# A minibinder for the Ras-associating domain of phospholipase C epsilon

The binder covers a mixed surface of beta strands, one side of a helix, a proline-containing loop and a second loop carrying a tryptophan. This surface belongs to the Ras-associating domain of Caenorhabditis elegans 1-phosphatidylinositol 4,5-bisphosphate phosphodiesterase epsilon-1, and the 67-residue minibinder lays two helices across it.

Target sequence: QIFVLRITGAFADETAITVHSESGSTVKTVMQQALLNAGKNADQVEEYVLIEESLPAPSGEDPIEQRVLPLNEPIMDAVACWNGSMRRFVLRKKGS

Starting binder: QRPLTPRERLALEYARDFVDNFRENKPVFKESGLYERILRNTREAFEEFRRRLPAEYERLMRELREQ

Predicted structure:
């Protein structure tokens, strides 16, 4: 079964990248595919983190909540926790 | 029709990304049994969004349910 994930925020042009993966894929595999789609070296995957960002409310000053997804986590488990919050997935290089 | 605040614009961006991700994966979510749970949780989580940005909320929810 093919799972599709849109990943944003890691690149200067704000263009979302779309990753197609098997639904049994880990976070690491999804990150490797995202790096390849962005023209980068997938061997450098451990230099990056995949972050789930959640906006707690459409108003007020509360900061964006962030969760770094563990590399070994099945991607479908990360998605199964979607509770309908305003959220997106961001690929970032460590230390950026 | 009023101008959106910067925070409201950001919230709309996040909500649109979520809706797009959800729609792209409708078959896999239905097969795994997650579809109705995620849809219900989205309605509940967007309650304040609905109150502050009703037109944008209605548009997003229509897109979420289409198909």
């Amino acid at each position: 079964q093919i799972f599709v994930l849109r990943i944003t925020g890691a690149f200067a042009d704000e263009t979302a990248i779309t990753v197609h993966s098997e639904s049994g894929s880990t976070v690491k595999t999804v990150m490797q595919q995202a790096l390849l789609n962005a023209g980068k070296n997938a061997d450098q995957v451990e230099e990056y983190v995949l972050i789930e960002e959640s906006l707690p409310a459409p108003s007020g000053e509360d900061p964006i909540e962030q969760r770094v997804l563990p590399l070994n986590e099945p991607i479908m488990d990360a998605v199964a926790c979607w509770n309908g919050s305003m959220r997106r997935f961001v690929l970032r290089k460590k230390g950026s | 029709q009023r101008p959106l605040t910067p925070r409201e614009r950001l919230a709309l961006e996040y909500a649109r990304d979520f809706v797009d991700n959800f729609r792209e994966n409708k078959p896999v979510f239905k097969e795994s049994g997650l579809y109705e749970r995620i849809l219900r949780n989205t309605r509940e989580a967007f309650e304040e969004f609905r109150r502050r940005l009703p037109a944008e909320y209605e548009r997003l929810m229509r897109e979420l349910r289409e198909q």

The complexes are computed, and every effect on binding is judged from those models rather than measured. Each trial mutates the running best, initially the starting binder, and is compared with it. Mutated residues always belong to the binder.

1. E8Q and A45N change a glutamate that grazes target P58 and an alanine resting on target G84. The pair is predicted to be harmless, with no gain, and is not kept. N45 hydrogen-bonds to target N83 and reaches S85, but such bonds may merely replace those made with water.

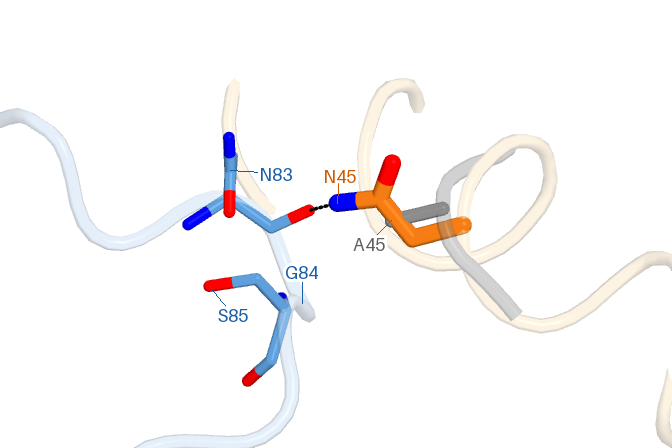
A45N beside target N83, G84 and S85, with the old side chain gray, the new one orange and target residues blue. Only one of the repeated predictions is pictured each time, with dashes for its possible hydrogen bonds; the text follows the consensus of the predictions, so the two can differ.

2. L10D and F46L replace side chains lying against target L55 and M86, respectively. The predicted effect is neutral, and the starting binder stays. Both contacts fade, while binder R7 and F49 pick up target P58, perhaps in compensation.

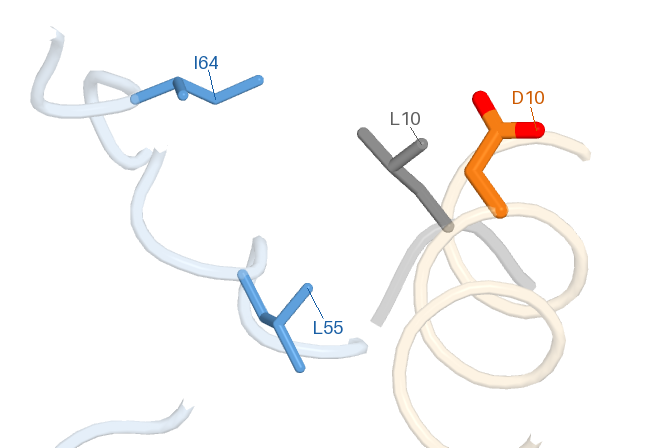
L10D with target L55 and I64.

3. E24I and N41T alter the residues touching target V4 and N83. They are predicted to be harmless but bring no advance. Both keep their partners, and T41 adds a hydrogen bond to the target N83 backbone, so these positions seem tolerant.

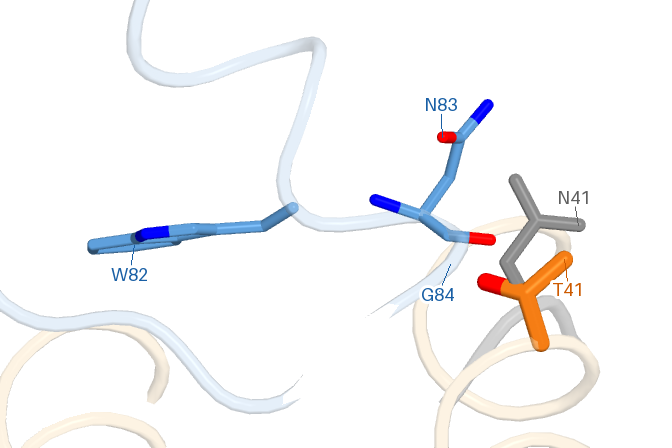
N41T near target W82, N83 and G84.

4. A11K and A45H enlarge two alanines that sit on target P58 and G84. Predicted binding is essentially unchanged, and neither is kept. K11 bonds to the target P58 backbone, and H45 spans both target loops. Losses elsewhere, including binder N21's hydrogen bond to target R6, may cancel these gains.

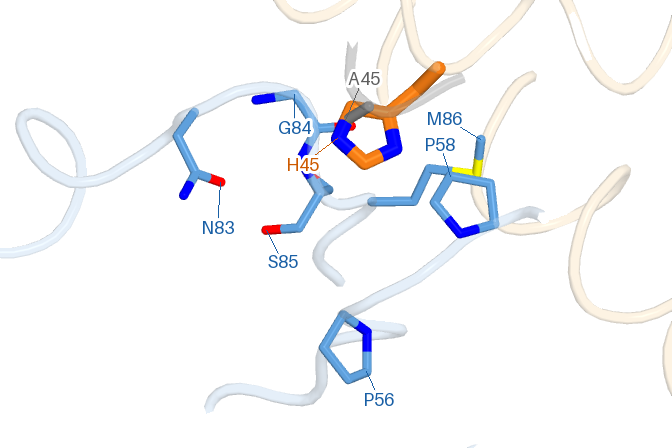
A45H among target P58, N83, G84 and S85.

5. N25D changes an asparagine that lies against target F3 and V4 and hydrogen-bonds to the V4 backbone. This is predicted to be harmful. The variant cannot be placed reliably, so its contacts are unknown. Plausibly the backbone needs the amide as a donor, which aspartate cannot supply.

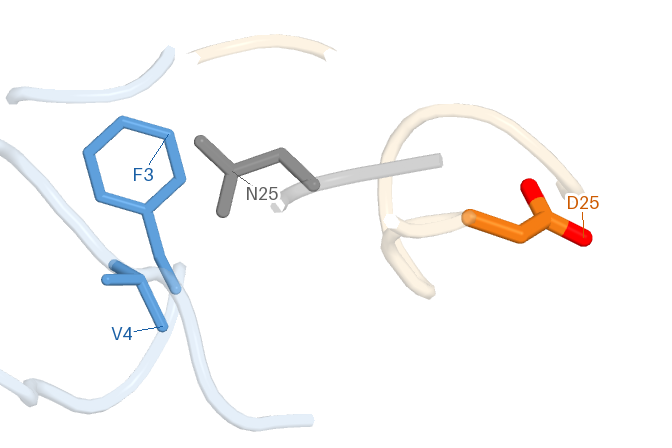
N25D laid onto the earlier design's pose, with target F3 and V4.

6. Y14F comes with F18Q. The tyrosine hydrogen-bonds to target E53 and covers E53 to L55 and M86 to R88, while the phenylalanine touches target W82. Together the mutations are predicted to be helpful, giving a new running best. F14 loses the hydrogen bond but keeps the packing and adds target I64, and Q18 bonds to the target R87 backbone. Either ring fit or that new bond could be responsible.

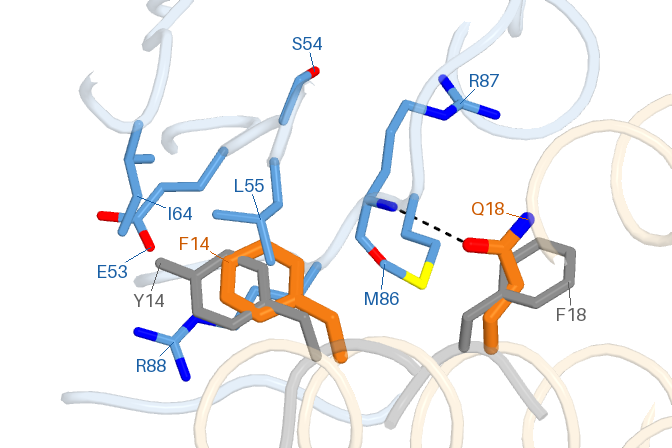
Y14F and F18Q with target E53 to L55, I64 and M86 to R88.

7. R7K and A15S come next. The arginine leans on target L55 and S59 and bonds to the backbones of A57 and D62, while the alanine just brushes target M86. The prediction is that the pair is harmful. S15 remains marginal, and K7 only skims the loop, suggesting that one amine cannot replace the guanidinium's spread of donors.

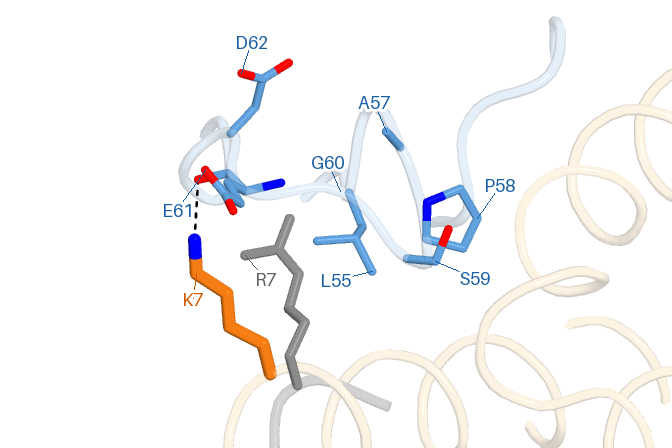
R7K beside target L55 and the loop from A57 to D62.

8. F14N removes the ring that spans target E53 to L55, I64 and M86 to R88. On its own, it is predicted to be harmful. N14 retains only target M86 and R88, probably being too small and polar to cover both strands.

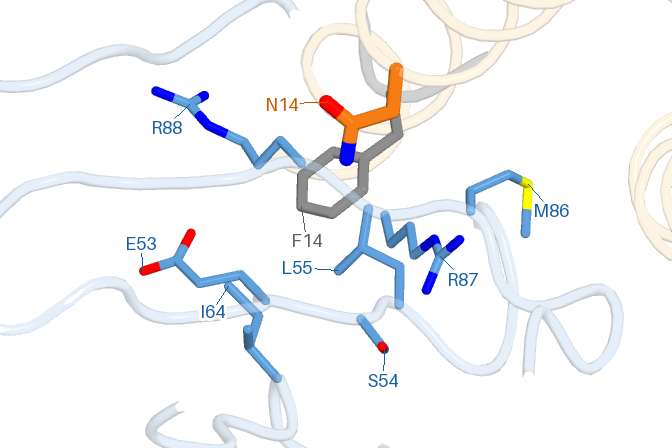
F14N with target E53, L55, I64, M86 and R88.

9. N21L replaces an asparagine hydrogen-bonded to the backbone of target R6. The mutation is predicted to be helpful and joins the running best. Leucine gives up that bond and settles against target F3, V79 and W82. Covering this hydrophobic cluster is apparently worth more than the single polar contact.

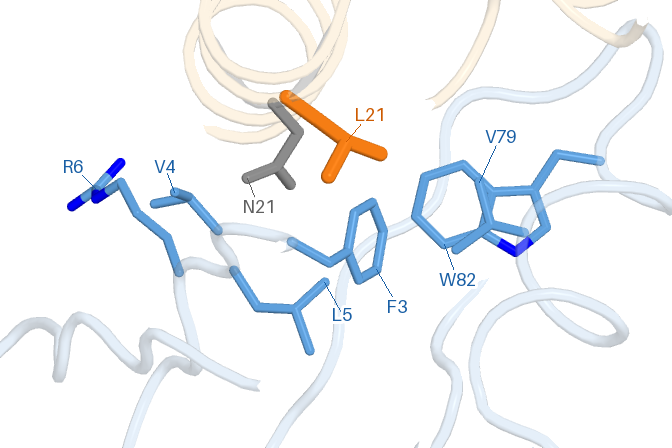
N21L among target F3, R6, V79 and W82.

10. R7A and F14E remove the arginine bonded to the target's A57 and D62 backbones and the ring bridging its strands. In the models, the combination is harmful. A7 hardly reaches the loop, E14 touches only target P56 and R88, and binder E13 loses its salt bridge to R88. Either mutation could account for the decline.

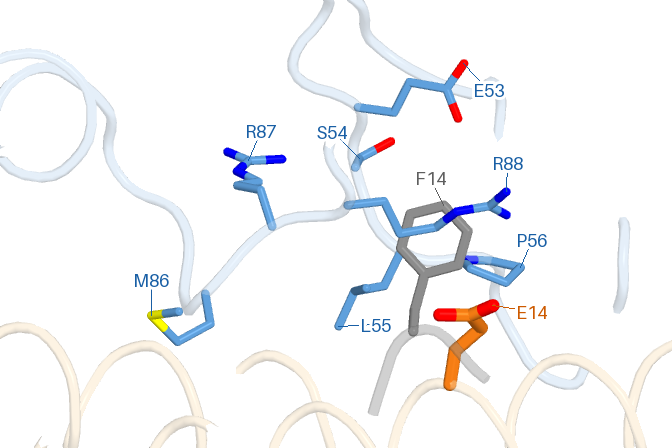
F14E with target E53, L55, P56, M86 and R88.

11. F14L exchanges the same bridging ring, and R52Q changes an arginine resting on target S59. The predicted effect is harmful. Q52 keeps its contact, whereas L14 holds only target M86 to R88, and binder Q18 loses its backbone bond. Hydrophobicity without the ring's breadth seems insufficient, though Q52 may contribute.

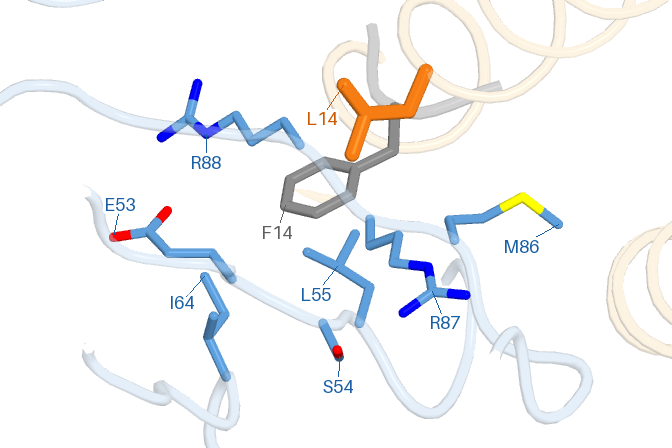
F14L against target E53 to L55, I64 and M86 to R88.

12. R7S shortens the arginine that holds target A57 and D62, and F49Y adds a hydroxyl to a ring on target P58 and M86. This pair is predicted to be harmful. Y49 keeps both partners, but S7 makes just a backbone bond to target S59, so lost reach is the likelier cause.

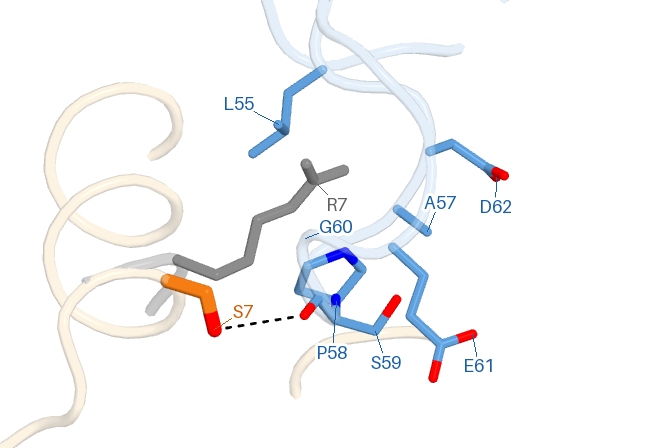
R7S beside target L55, A57, S59 and D62.

13. L21Q and A45N change the leucine on target F3, V79 and W82 and an alanine now touching target S85. They are predicted to be harmless, and the running best stands. Q21 still meets target W82, adds L5 and bonds to the V4 and R6 backbones, while N45 bonds to the target S85 backbone. These polar contacts may repay the lost hydrophobic packing.

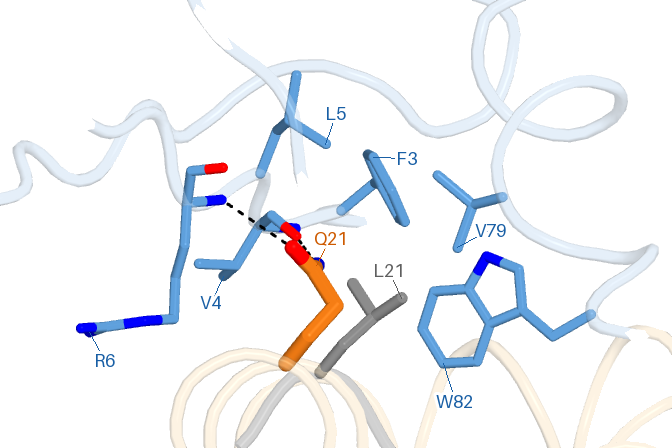
L21Q among target F3 to R6, V79 and W82.

14. Q18F and F46E replace a glutamine that touches target W82 and bonds to the R87 backbone, and a phenylalanine on target M86. The result is predicted to be very harmful. F18 keeps W82 without the bond, and E46 has no stable partner. Since leucine is tolerated at 46 in trial 2, charge near the methionine may be compounding the lost bond.

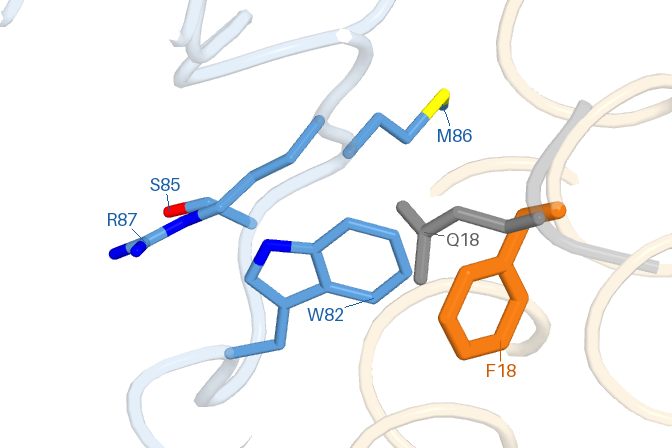
Q18F with target W82, S85, M86 and R87.

15. R7I and A15K alter the arginine bonded to target A57 and D62 and the alanine at the edge of target M86. Prediction marks them as strongly harmful. No dependable placement emerges to explain why. Isoleucine cannot make arginine's hydrogen bonds, and lysine may crowd the interface.

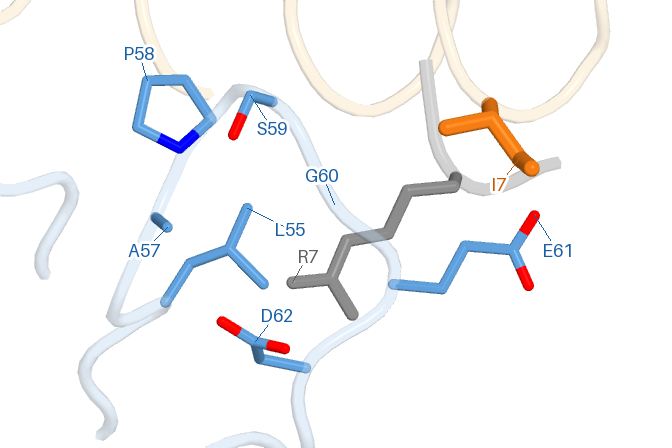
R7I with target L55 and A57 to D62.

16. L10Y and R37Y replace a leucine now touching target I64 and an arginine bonded to the target A80 backbone. The two tyrosines are predicted to be severely harmful. The modelled complex is too uncertain to read contacts from, or to assign blame.

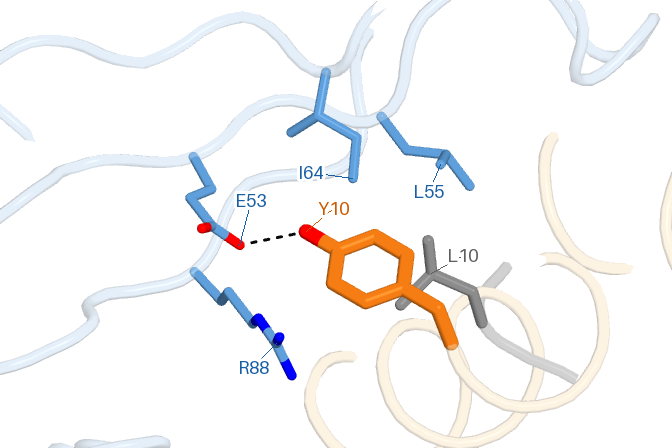
L10Y near target E53, L55, I64 and R88.

17. A11V and N41H change an alanine on target P58 and an asparagine that touches target W82 and N83, bonding to the W82 backbone. They are predicted to be harmful together. V11 shifts to target L55, H41 loses the hydrogen bond, and binder R7 and F49 both lose contacts. The added bulk may disturb the seating of both loops.

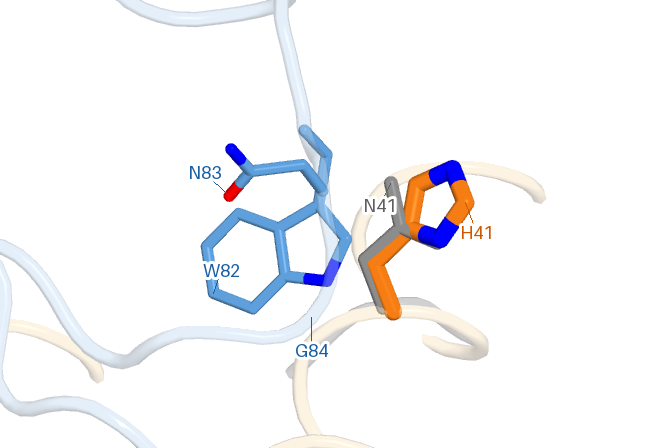
N41H beside target W82, N83 and G84.

18. L10E puts a carboxylate in place of the leucine on target I64. This single mutation is predicted to be harmful. E10 only grazes target I64 and R88, binder E13 loses its salt bridge to R88, and binder F14 leaves target E53. Aspartate is tolerated here in trial 2, so the cost probably depends on side-chain length or context rather than charge alone.

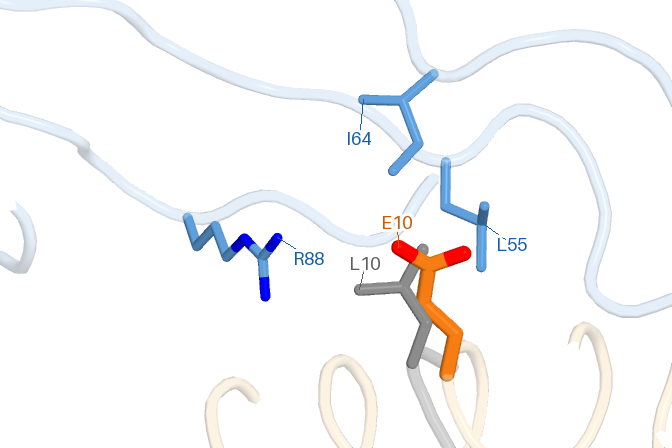
L10E with target L55, I64 and R88.

19. D17I and R52Y replace an aspartate salt-bridged to target R6 and the arginine on target S59. The pair is predicted to be helpful and is kept. I17 lies against target R88, Y52 stays on S59, and binder E24 takes up a salt bridge with target R6. Gaining nonpolar packing while R6 stays paired may explain it, but neither mutation is tested alone.

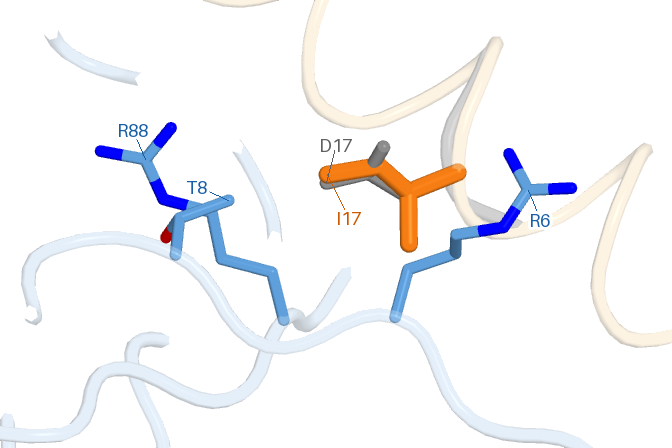
D17I with target R6, T8 and R88.

The overall best is the design from trial 19, carrying Y14F, D17I, F18Q, N21L and R52Y. It is predicted to bind far better than the start, with a confidently modelled interface.

Final binder: QRPLTPRERLALEFARIQVDLFRENKPVFKESGLYERILRNTREAFEEFRRYLPAEYERLMRELREQ

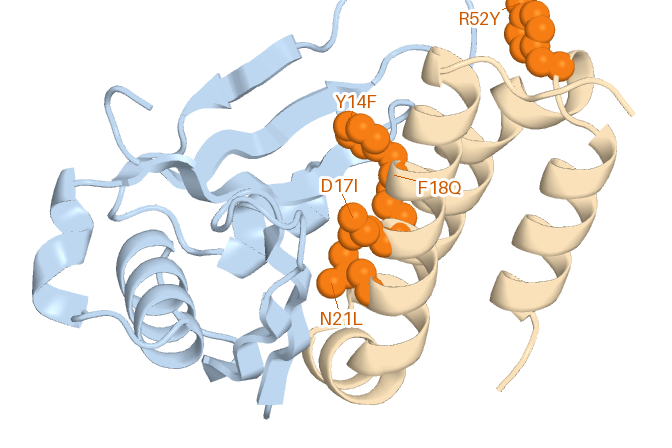
The whole final complex, with the target pale blue, the binder pale orange and side chains that differ from the start as orange spheres.

The predictions favor a binder whose first helix carries most of the interface. They prefer arginine at 7 to hold the target's loop backbone, an aromatic ring at 14 to bridge target L55 and M86 to R88, and asparagine at 25 for the target V4 backbone. Position 21 does best reaching target W82: leucine is the only gain isolated by a single mutation, though glutamine with N45 does about as well. Glutamine at 18, isoleucine at 17 and tyrosine at 52 are each favored as part of a pair.

Binder positions 8, 24 and 45 look permissive, and extra contacts at 45 bring no evident predicted gain. The models argue against replacing R7, losing the ring at 14, or placing aspartate at 25 or glutamate at 10. On the weaker evidence of paired mutations, they also favor keeping 46 hydrophobic and avoiding the combinations of tyrosines at 10 and 37, or valine at 11 with histidine at 41.